Mutating a nanobody against a Campylobacterales methyltransferase domain-containing protein

The target is a methyltransferase domain-containing protein from Campylobacterales, or possibly one domain of it.

Target sequence: MNLIQFQKTKSRNMAQKDKEKWDKKYNETPRLMKDRTPSPKVVEAIQYTRGKKALEIACGTGRNSIFLAENRFEVEAFDISEVAINHLKKQNIKNLTAIQKDLENFDIEKNSFDLIVQTNYLDRKIFPNLKEALKKDGIIVIETYMNHKENEKPPSNPLFLLKENELKEIFSDFEIIKYDEYFNEKHELYKMRKQAIIAKKL

Starting nanobody, numbered sequentially along the chain: QVQLQESGGGLVQPGGSLRLSCIASGRTSSINATGWFRQVPGKERTFVSGITSYKGFKYYVNSVKGRFTISRDRAKNTVYLQMNSLKPEDTAVYYCAAAVTPNKLDYWGQGTQVTVSS

This is the structural model for those sequences.
Amino acid sequence: MNLIQFQKTKSRNMAQKDKEKWDKKYNETPRLMKDRTPSPKVVEAIQYTRGKKALEIACGTGRNSIFLAENRFEVEAFDISEVAINHLKKQNIKNLTAIQKDLENFDIEKNSFDLIVQTNYLDRKIFPNLKEALKKDGIIVIETYMNHKENEKPPSNPLFLLKENELKEIFSDFEIIKYDEYFNEKHELYKMRKQAIIAKKL
Amino acid sequence: QVQLQESGGGLVQPGGSLRLSCIASGRTSSINATGWFRQVPGKERTFVSGITSYKGFKYYVNSVKGRFTISRDRAKNTVYLQMNSLKPEDTAVYYCAAAVTPNKLDYWGQGTQVTVSS
Repeated sequence: MNLIQFQKTKSRNMAQKDKEKWDKKYNETPRLMKDRTPSPKVVEAIQYTRGKKALEIACGTGRNSIFLAENRFEVEAFDISEVAINHLKKQNIKNLTAIQKDLENFDIEKNSFDLIVQTNYLDRKIFPNLKEALKKDGIIVIETYMNHKENEKPPSNPLFLLKENELKEIFSDFEIIKYDEYFNEKHELYKMRKQAIIAKKL
Repeated sequence: QVQLQESGGGLVQPGGSLRLSCIASGRTSSINATGWFRQVPGKERTFVSGITSYKGFKYYVNSVKGRFTISRDRAKNTVYLQMNSLKPEDTAVYYCAAAVTPNKLDYWGQGTQVTVSS
């Protein structure tokens, strides 16, 4: 999703309010419902992945999950938005299971996934659970927004975005295959800095 | 589910120091980040400093960099804000807040007054 727009419209304190916000956003933004290409970081990450069991956190309408399913992964994809999940379910992709879920109550099976994908989403409390959910030698790929002086729409609360080097430090106990910080040159609504990591569990 | 309690505010002359404390209780393992915010009457709360729960990354608004230091004691579930070289414009009610839900400050303390006056 779009953490920047969430921060501009933020007004409520409940997981149900987050669901309602995102459901409304998907309903009101037809282009979010169209087929979208996967993140280049996700495309790159499958090259390092041994095995075919994948998890996507905050999948939206499924741009990454659909790509993974097309590459023969068995995919579990989670999002809080019922609108986004229902849109993804209508695609009837047999090796993709789309699940509407409040990610605050994240309970995922340990040592179960060869690949974990998280784009445009940040919840620091789930990183330990994501690490435990990976099999040995499993791959995690994360790409999301970070704080930077040149961000066009910085949040009023900088805790909502990554700090420089944060993912590299979070995964310092993994083998870091790739770490990048860059501006989103693809024209999303606003110029914003991204941070991405591809890391292997040892 | 998370309770926050601030302490350490007071009256101090310009150039003085104060140390604020924020003690967390309840389901503290659910906290993503803890931040300090301040509010002047009639205005909205603004960010001062924050620390993430995982790996302890620290953030400061530019106006306090070099003067304020955020730290934590994990054993005591306490986050500190050491405020040095205080200026009259630092006068405000200081609030501790905890982010549990992504992009949300779910829990707030009661606030502690800091007054910098000559």

Every structure here is computed, and every statement about binding comes from a prediction rather than a measurement.

The first mutant is N32Y + N103T. In the starting binder, Asn32 of CDR1 hydrogen-bonds to the target's Asp123 and the backbone of Arg124, while Asn103 of CDR3 only grazes the target's Leu3 and Phe160. Introduced into the binder, the pair gives a predicted affinity that is about conserved. Tyr32 gives up Asp123 but hydrogen-bonds to both the backbone and side chain of Arg124 and lies against Lys125, and Thr103 stays peripheral. The pose shifts, costing hydrogen bonds to the target's Lys131 and Lys163, so gains and losses may cancel. The starting design remains the parent, the best design so far on which each mutant is built.

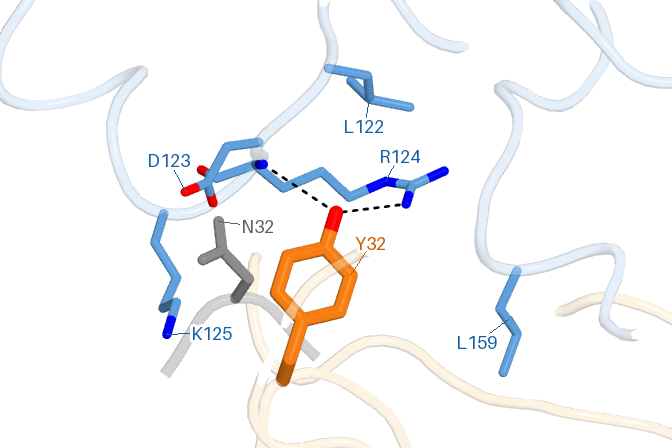
N32Y beside the target's Asp123, Arg124 and Lys125, with the old side chain gray, the new one orange and target residues blue. In every panel, a dashed line is a polar contact in that particular model; a bond that most other predictions lack is treated as absent in the text.

Next comes Y59T + D106P. The binder's Tyr59, in CDR2, rests against the target's Pro158, Leu159 and Lys163, and hydrogen-bonds to Glu166 and the backbone of Leu161 and Lys163. Asp106, in CDR3, has no steady partner. In this variant, predicted recognition of the target is poorer, and the parent stays. The complex cannot be modelled reliably, so new contacts are unknown. Threonine is probably too short to replace the ring and its distant hydroxyl, though proline could also distort CDR3.

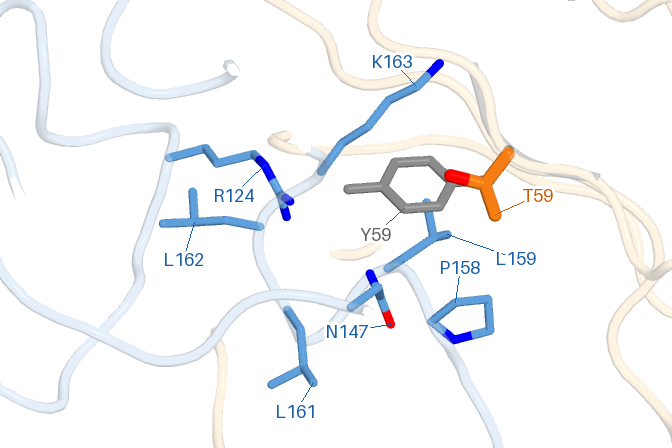
Y59T laid onto the parent's pose, near the target's Pro158, Leu159 and Lys163.

Y59N + L105Y changes the same tyrosine along with Leu105, a CDR3 residue that leans on the target's Phe160. There is reason to expect that these mutations make binding weaker, and neither is kept. No dependable pose emerges. Asparagine can form hydrogen bonds, but presumably lacks the reach and flat surface that tyrosine offers the target's Pro158 and Leu159. The share due to Tyr105 cannot be separated out.

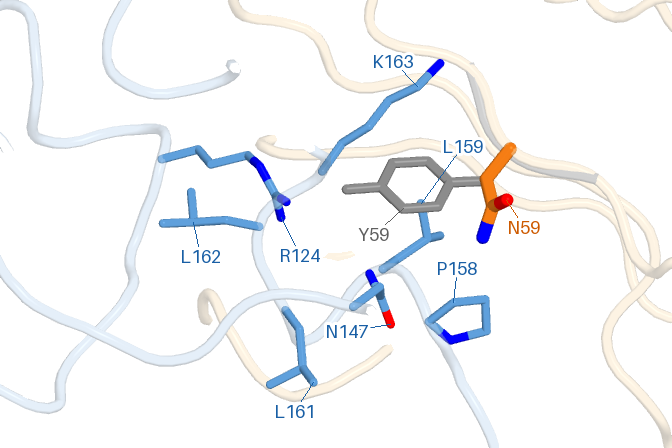
Y59N laid onto the parent's pose, near the target's Pro158, Leu159 and Leu161.

T52D + Y59V + L105S alters both of those positions and also Thr52, in CDR2, which sits against the target's Arg124. Provided all three are present, the binder's hold is predicted to loosen, so the parent is unchanged. The binder's placement is uncertain. Aspartate might seem a natural partner for arginine, but any benefit could be hidden, because Val59 cannot make the tyrosine's side-chain hydrogen bonds and Ser105 offers Phe160 little nonpolar surface.

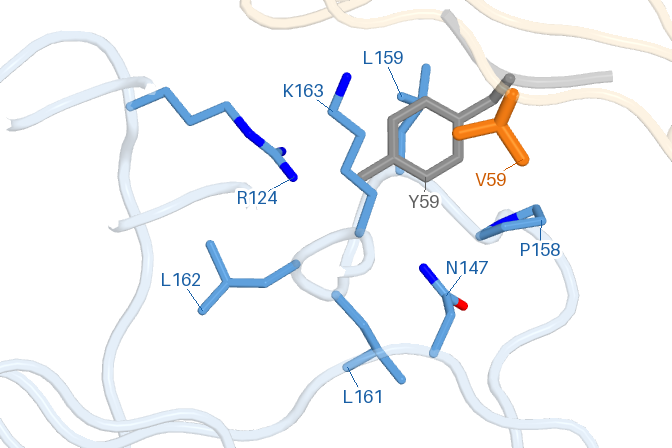
Y59V near the target's Pro158, Leu159 and Lys163.

G35E + Y59K + P102L combines a change at Tyr59 with one at Gly35, which just reaches the target's Leu159, and one at Pro102, which contacts the target's Tyr121 and Asp123 from CDR3. Introduced together, they give a compromised predicted affinity and are dropped. There is no trustworthy structure to inspect, but both new charges would lie near the nonpolar Leu159. Threonine, asparagine, valine and lysine at position 59 have each accompanied a predicted decline. That suggests the tyrosine matters, although it is never changed alone.

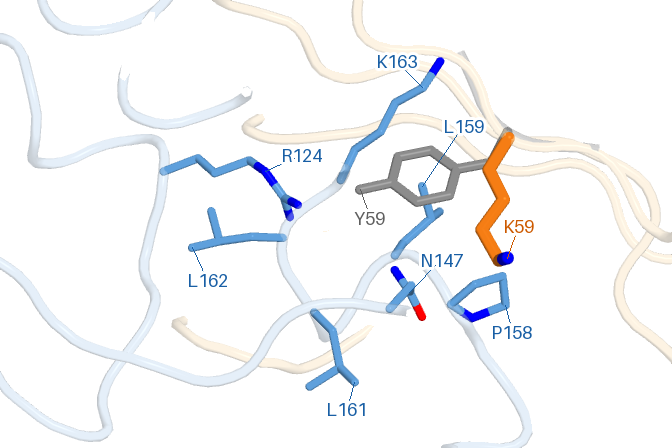
Y59K laid onto the parent's pose, near the target's Pro158, Leu159 and Lys163.

In A33E + L105Q, the residues replaced are Ala33 of CDR1, which touches the target's Leu159, and Leu105, the partner of the target's Phe160. Recognition by this variant is computed to be poorer, and the parent stands. The model finds no convincing arrangement. Both mutations bring polar groups to adjacent hydrophobic target residues, where they would probably shed water without finding hydrogen-bond partners in return.

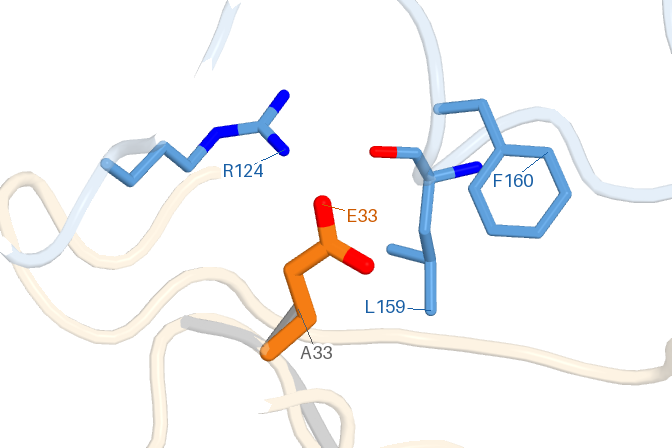
A33E laid onto the parent's pose, beside the target's Arg124, Leu159 and Phe160.

The next mutant is F57M + N103S. Phe57, in CDR2, lies along a target helix at Glu166, Glu169 and Ile170, and Asn103 makes only glancing contacts. There is reason to expect that this pair makes binding much stronger, and it becomes the parent. Met57 meets the same three residues, while Ser103 brushes the target's Asp18 and Lys21. The pose shifts, bringing the binder's Arg27, Phe37 and Ala99 against the target's Met14, Pro158 and Leu159, respectively, and removing other contacts, including a backbone hydrogen bond to Lys125. Flexible methionine may let the binder settle better than a rigid ring does, but the contacts do not explain so large a gain or assign it to either mutation.

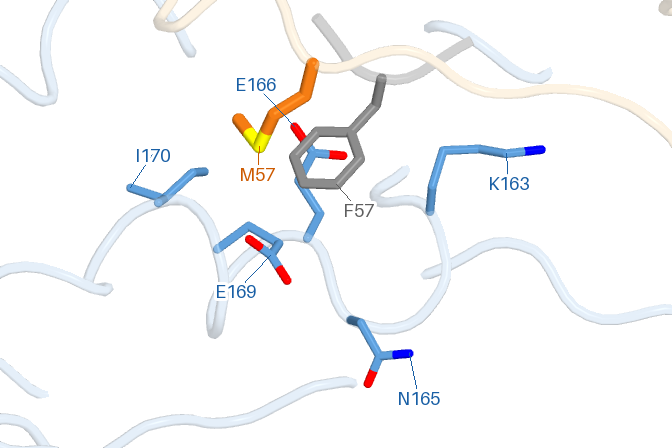
F57M beside the target's Glu166, Glu169 and Ile170.

A33P + P102L replaces Ala33, next to the target's Leu159, and Pro102, which in this parent touches the target's Glu104 and Tyr121. With both present, the binder's hold is expected to loosen greatly, and neither is carried forward. The pose is unresolved. Proline removes a backbone NH and restricts the chain, so it may deform CDR1 at a close contact, but this mutant alone cannot tell us which change is responsible.

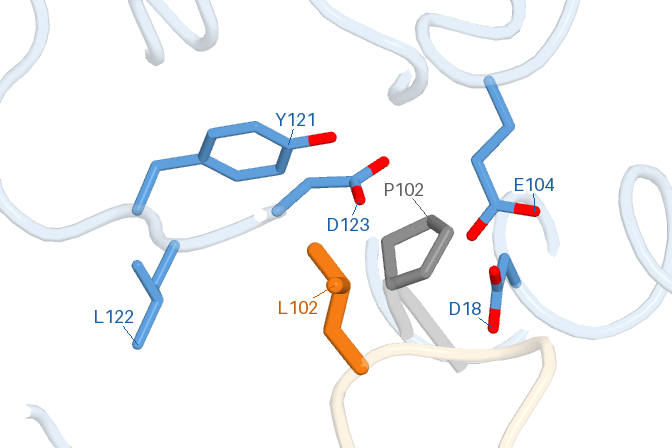
P102L among the target's Glu104, Tyr121, Leu122 and Asp123.

T34I + K104Y changes Thr34 of CDR1, at the edge of the target's Leu159, and Lys104 of CDR3, which rests on the target's Phe160. Introduced into the binder, the two give an improved predicted affinity and are both kept. Ile34 still only skims Leu159, and Tyr104 takes over the contact with Phe160. Elsewhere, the binder's Arg27 gains a salt bridge to the target's Glu104, and Met57 leaves the target's Ile170. Less polar side chains plausibly suit this hydrophobic patch, though the new salt bridge may also contribute.

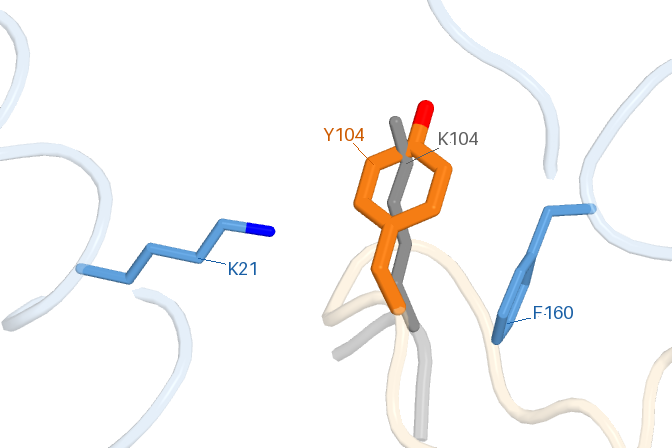
K104Y near the target's Lys21 and Phe160.

Next is S30R + P102L + L105F. In the parent, Ser30 of CDR1 lies just within reach of the target's Met14, Glu104 and Lys125. Pro102 now contacts the target's Asp18 and Tyr121, and Leu105 hardly meets Phe160. In this variant, predicted recognition is better, making it the new parent. Arg30 forms a salt bridge with Glu104, hydrogen-bonds to the target's Ser11 and lies along Lys125. Leu102 nestles against the target's Leu122 and Phe160, and Phe105 covers Asn157, Leu159 and Phe160. A long cation reaching an acid and fuller coverage of the hydrophobic patch are both plausible gains. P102L also appears in two mutants with weaker predicted binding, so its effect may depend on context, or its companions there may be to blame.

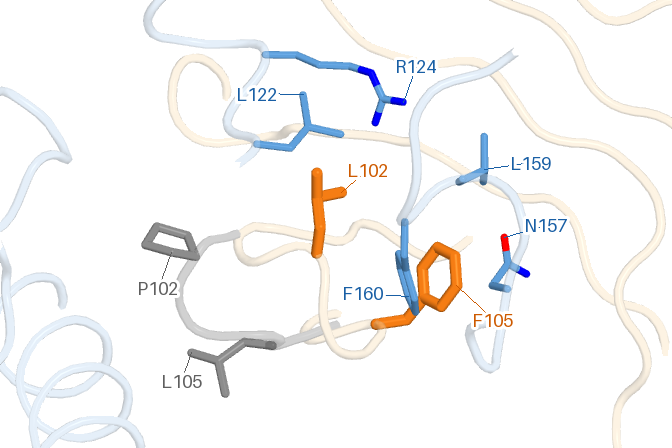
P102L and L105F near the target's Leu122, Leu159 and Phe160, with the old binder laid onto the new pose.

M57H + L102W revisits two positions. Met57 now lies against the target's Lys163, Glu166 and Glu169, and Leu102 against its Leu122 and Phe160. There is reason to expect that the pair makes binding much weaker, so the parent is retained. No reliable complex is obtained. Histidine returns a rigid ring to position 57, and tryptophan may be too large for the space that leucine fills. Either could be responsible.

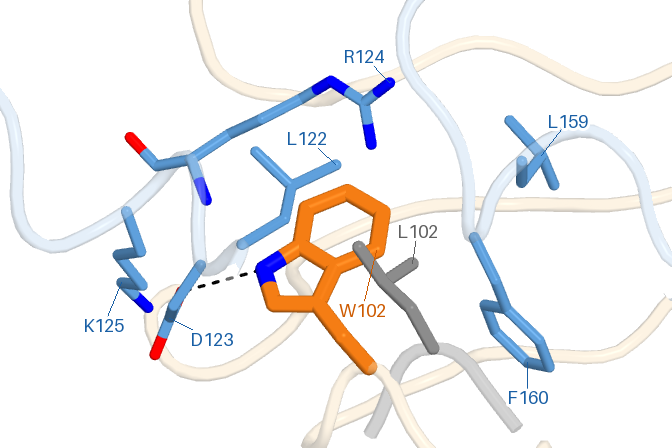
L102W near the target's Leu122, Asp123, Arg124 and Phe160.

S53D + F105L changes Ser53 of CDR2, which grazes the target's Arg124 and Lys125, and Phe105, which spans its Asn157, Leu159 and Phe160. Provided both are present, the modelled hold loosens sharply, and they are discarded. Asp53 does form a salt bridge with Lys125, but Leu105 leaves the patch for the target's Met14, and the binder's Arg30 loses its hydrogen bond to Ser11. The likely lesson is that an added salt bridge need not repay lost aromatic packing, although a cost from Asp53 itself is not excluded.

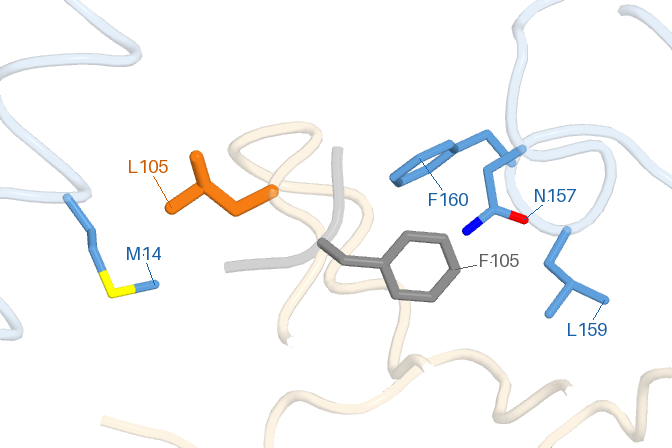
F105L with the target's Met14, Asn157, Leu159 and Phe160.

N32E + K58R follows. Asn32 hydrogen-bonds to the target's Asp123 and the backbone of Arg124, while Lys58, in CDR2, uses its own backbone to bond to the target's Lys163. Introduced into the binder, these mutations give a severely compromised predicted affinity and are not kept. The binding geometry is uncertain. Arginine could in principle preserve a backbone bond, which makes Glu32 the likelier cause. It brings a negative charge beside Asp123 and lacks the hydrogen-bond donor that both asparagine and the tolerated tyrosine carry.

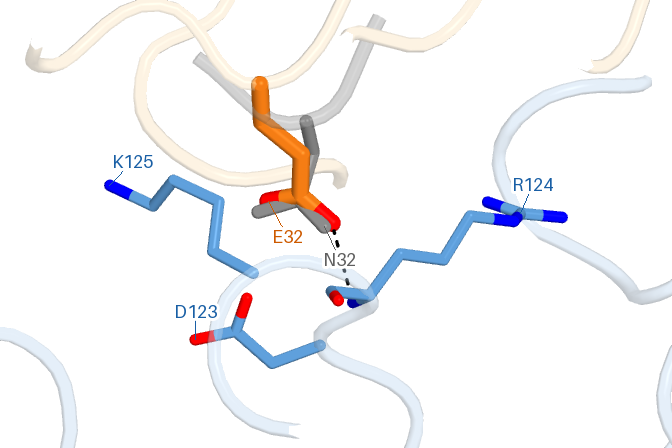
N32E beside the target's Asp123, Arg124 and Lys125.

I31F + S103L replaces Ile31 of CDR1, which has slight contact with the target's Lys125, and Ser103, which in this parent hydrogen-bonds to the target's Lys21. Predicted recognition is poorer in this variant, and the parent stays. Phe31 remains as marginal as isoleucine, while Leu103 touches Lys21 without a hydrogen bond. The binder probably gives up a useful polar contact for bulk that finds little to bury.

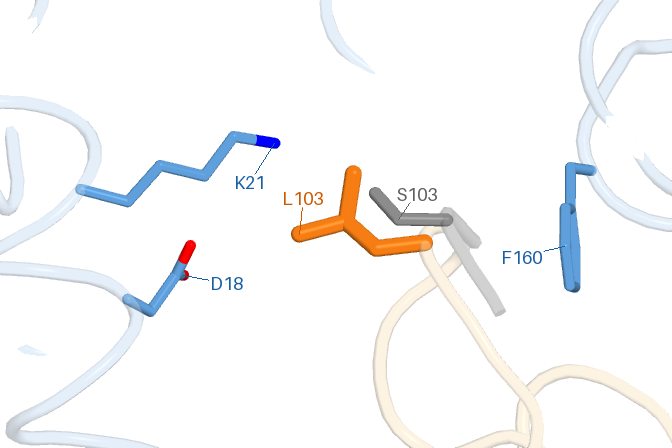
S103L near the target's Asp18, Lys21 and Phe160.

L102W + Y104I changes Leu102, seated against the target's Leu122 and Phe160, and Tyr104, now only lightly touching its Met14 and Phe160. There is reason to expect much weaker binding, and neither mutation is adopted. Trp102 hydrogen-bonds to the target's Asp123 and contacts Arg124, Leu159 and Phe160, while Ile104 stays at the fringe. The binder's Asn32, however, loses its hydrogen bonds to Asp123 and Arg124. The large indole seems to displace this neighbor, which fits the steep predicted decline of both Trp102 mutants, although neither isolates it.

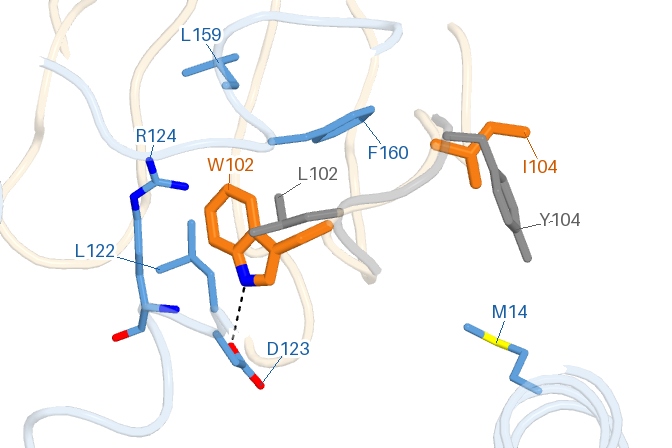
L102W and Y104I near the target's Leu122, Asp123, Arg124 and Phe160.

The best design overall carries S30R + T34I + F57M + P102L + N103S + K104Y + L105F. It has a confidently modelled interface and is predicted to bind far better than the starting nanobody.

Final sequence: QVQLQESGGGLVQPGGSLRLSCIASGRTSRINAIGWFRQVPGKERTFVSGITSYKGMKYYVNSVKGRFTISRDRAKNTVYLQMNSLKPEDTAVYYCAAAVTLSYFDYWGQGTQVTVSS

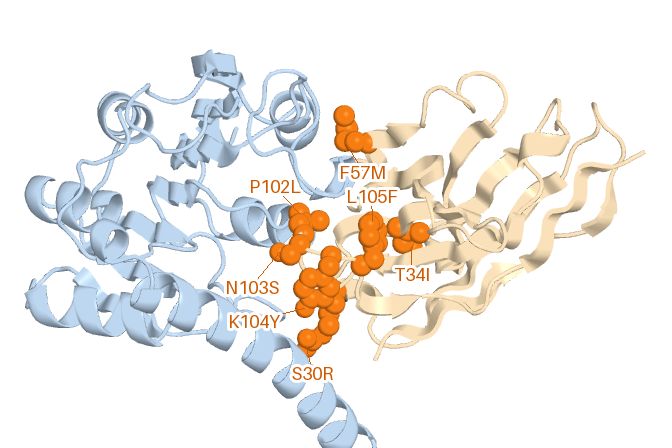
The final complex, with the target pale blue, the binder pale orange and the side chains that differ from the start as orange spheres.

Because the mutations come in groups, what this target wants from a binder is an inference. The predictions favor nonpolar coverage of the target's Pro158, Leu159 and Phe160, using a small Ala33, framework Phe47, a medium-sized Leu102 and an aromatic Phe105, with Ile34 and Tyr104 at the margin. In CDR2 they favor keeping Tyr59, which both packs and hydrogen-bonds, and a flexible Met57 beside the target's Glu166 and Glu169. The binder's Tyr54, never varied, adds contacts with the target's Phe127, Pro128, Lys131 and Ile170.

Around that core, the predictions favor a long positive side chain at binder position 30 for the target's Glu104, a neutral hydrogen-bond donor at 32 for the region of Asp123 and Arg124, and a small polar residue at 103 for Lys21. They argue against replacing Tyr59, putting charged or small polar side chains against the hydrophobic patch, and placing an acid at 32, proline at 33 or tryptophan at 102.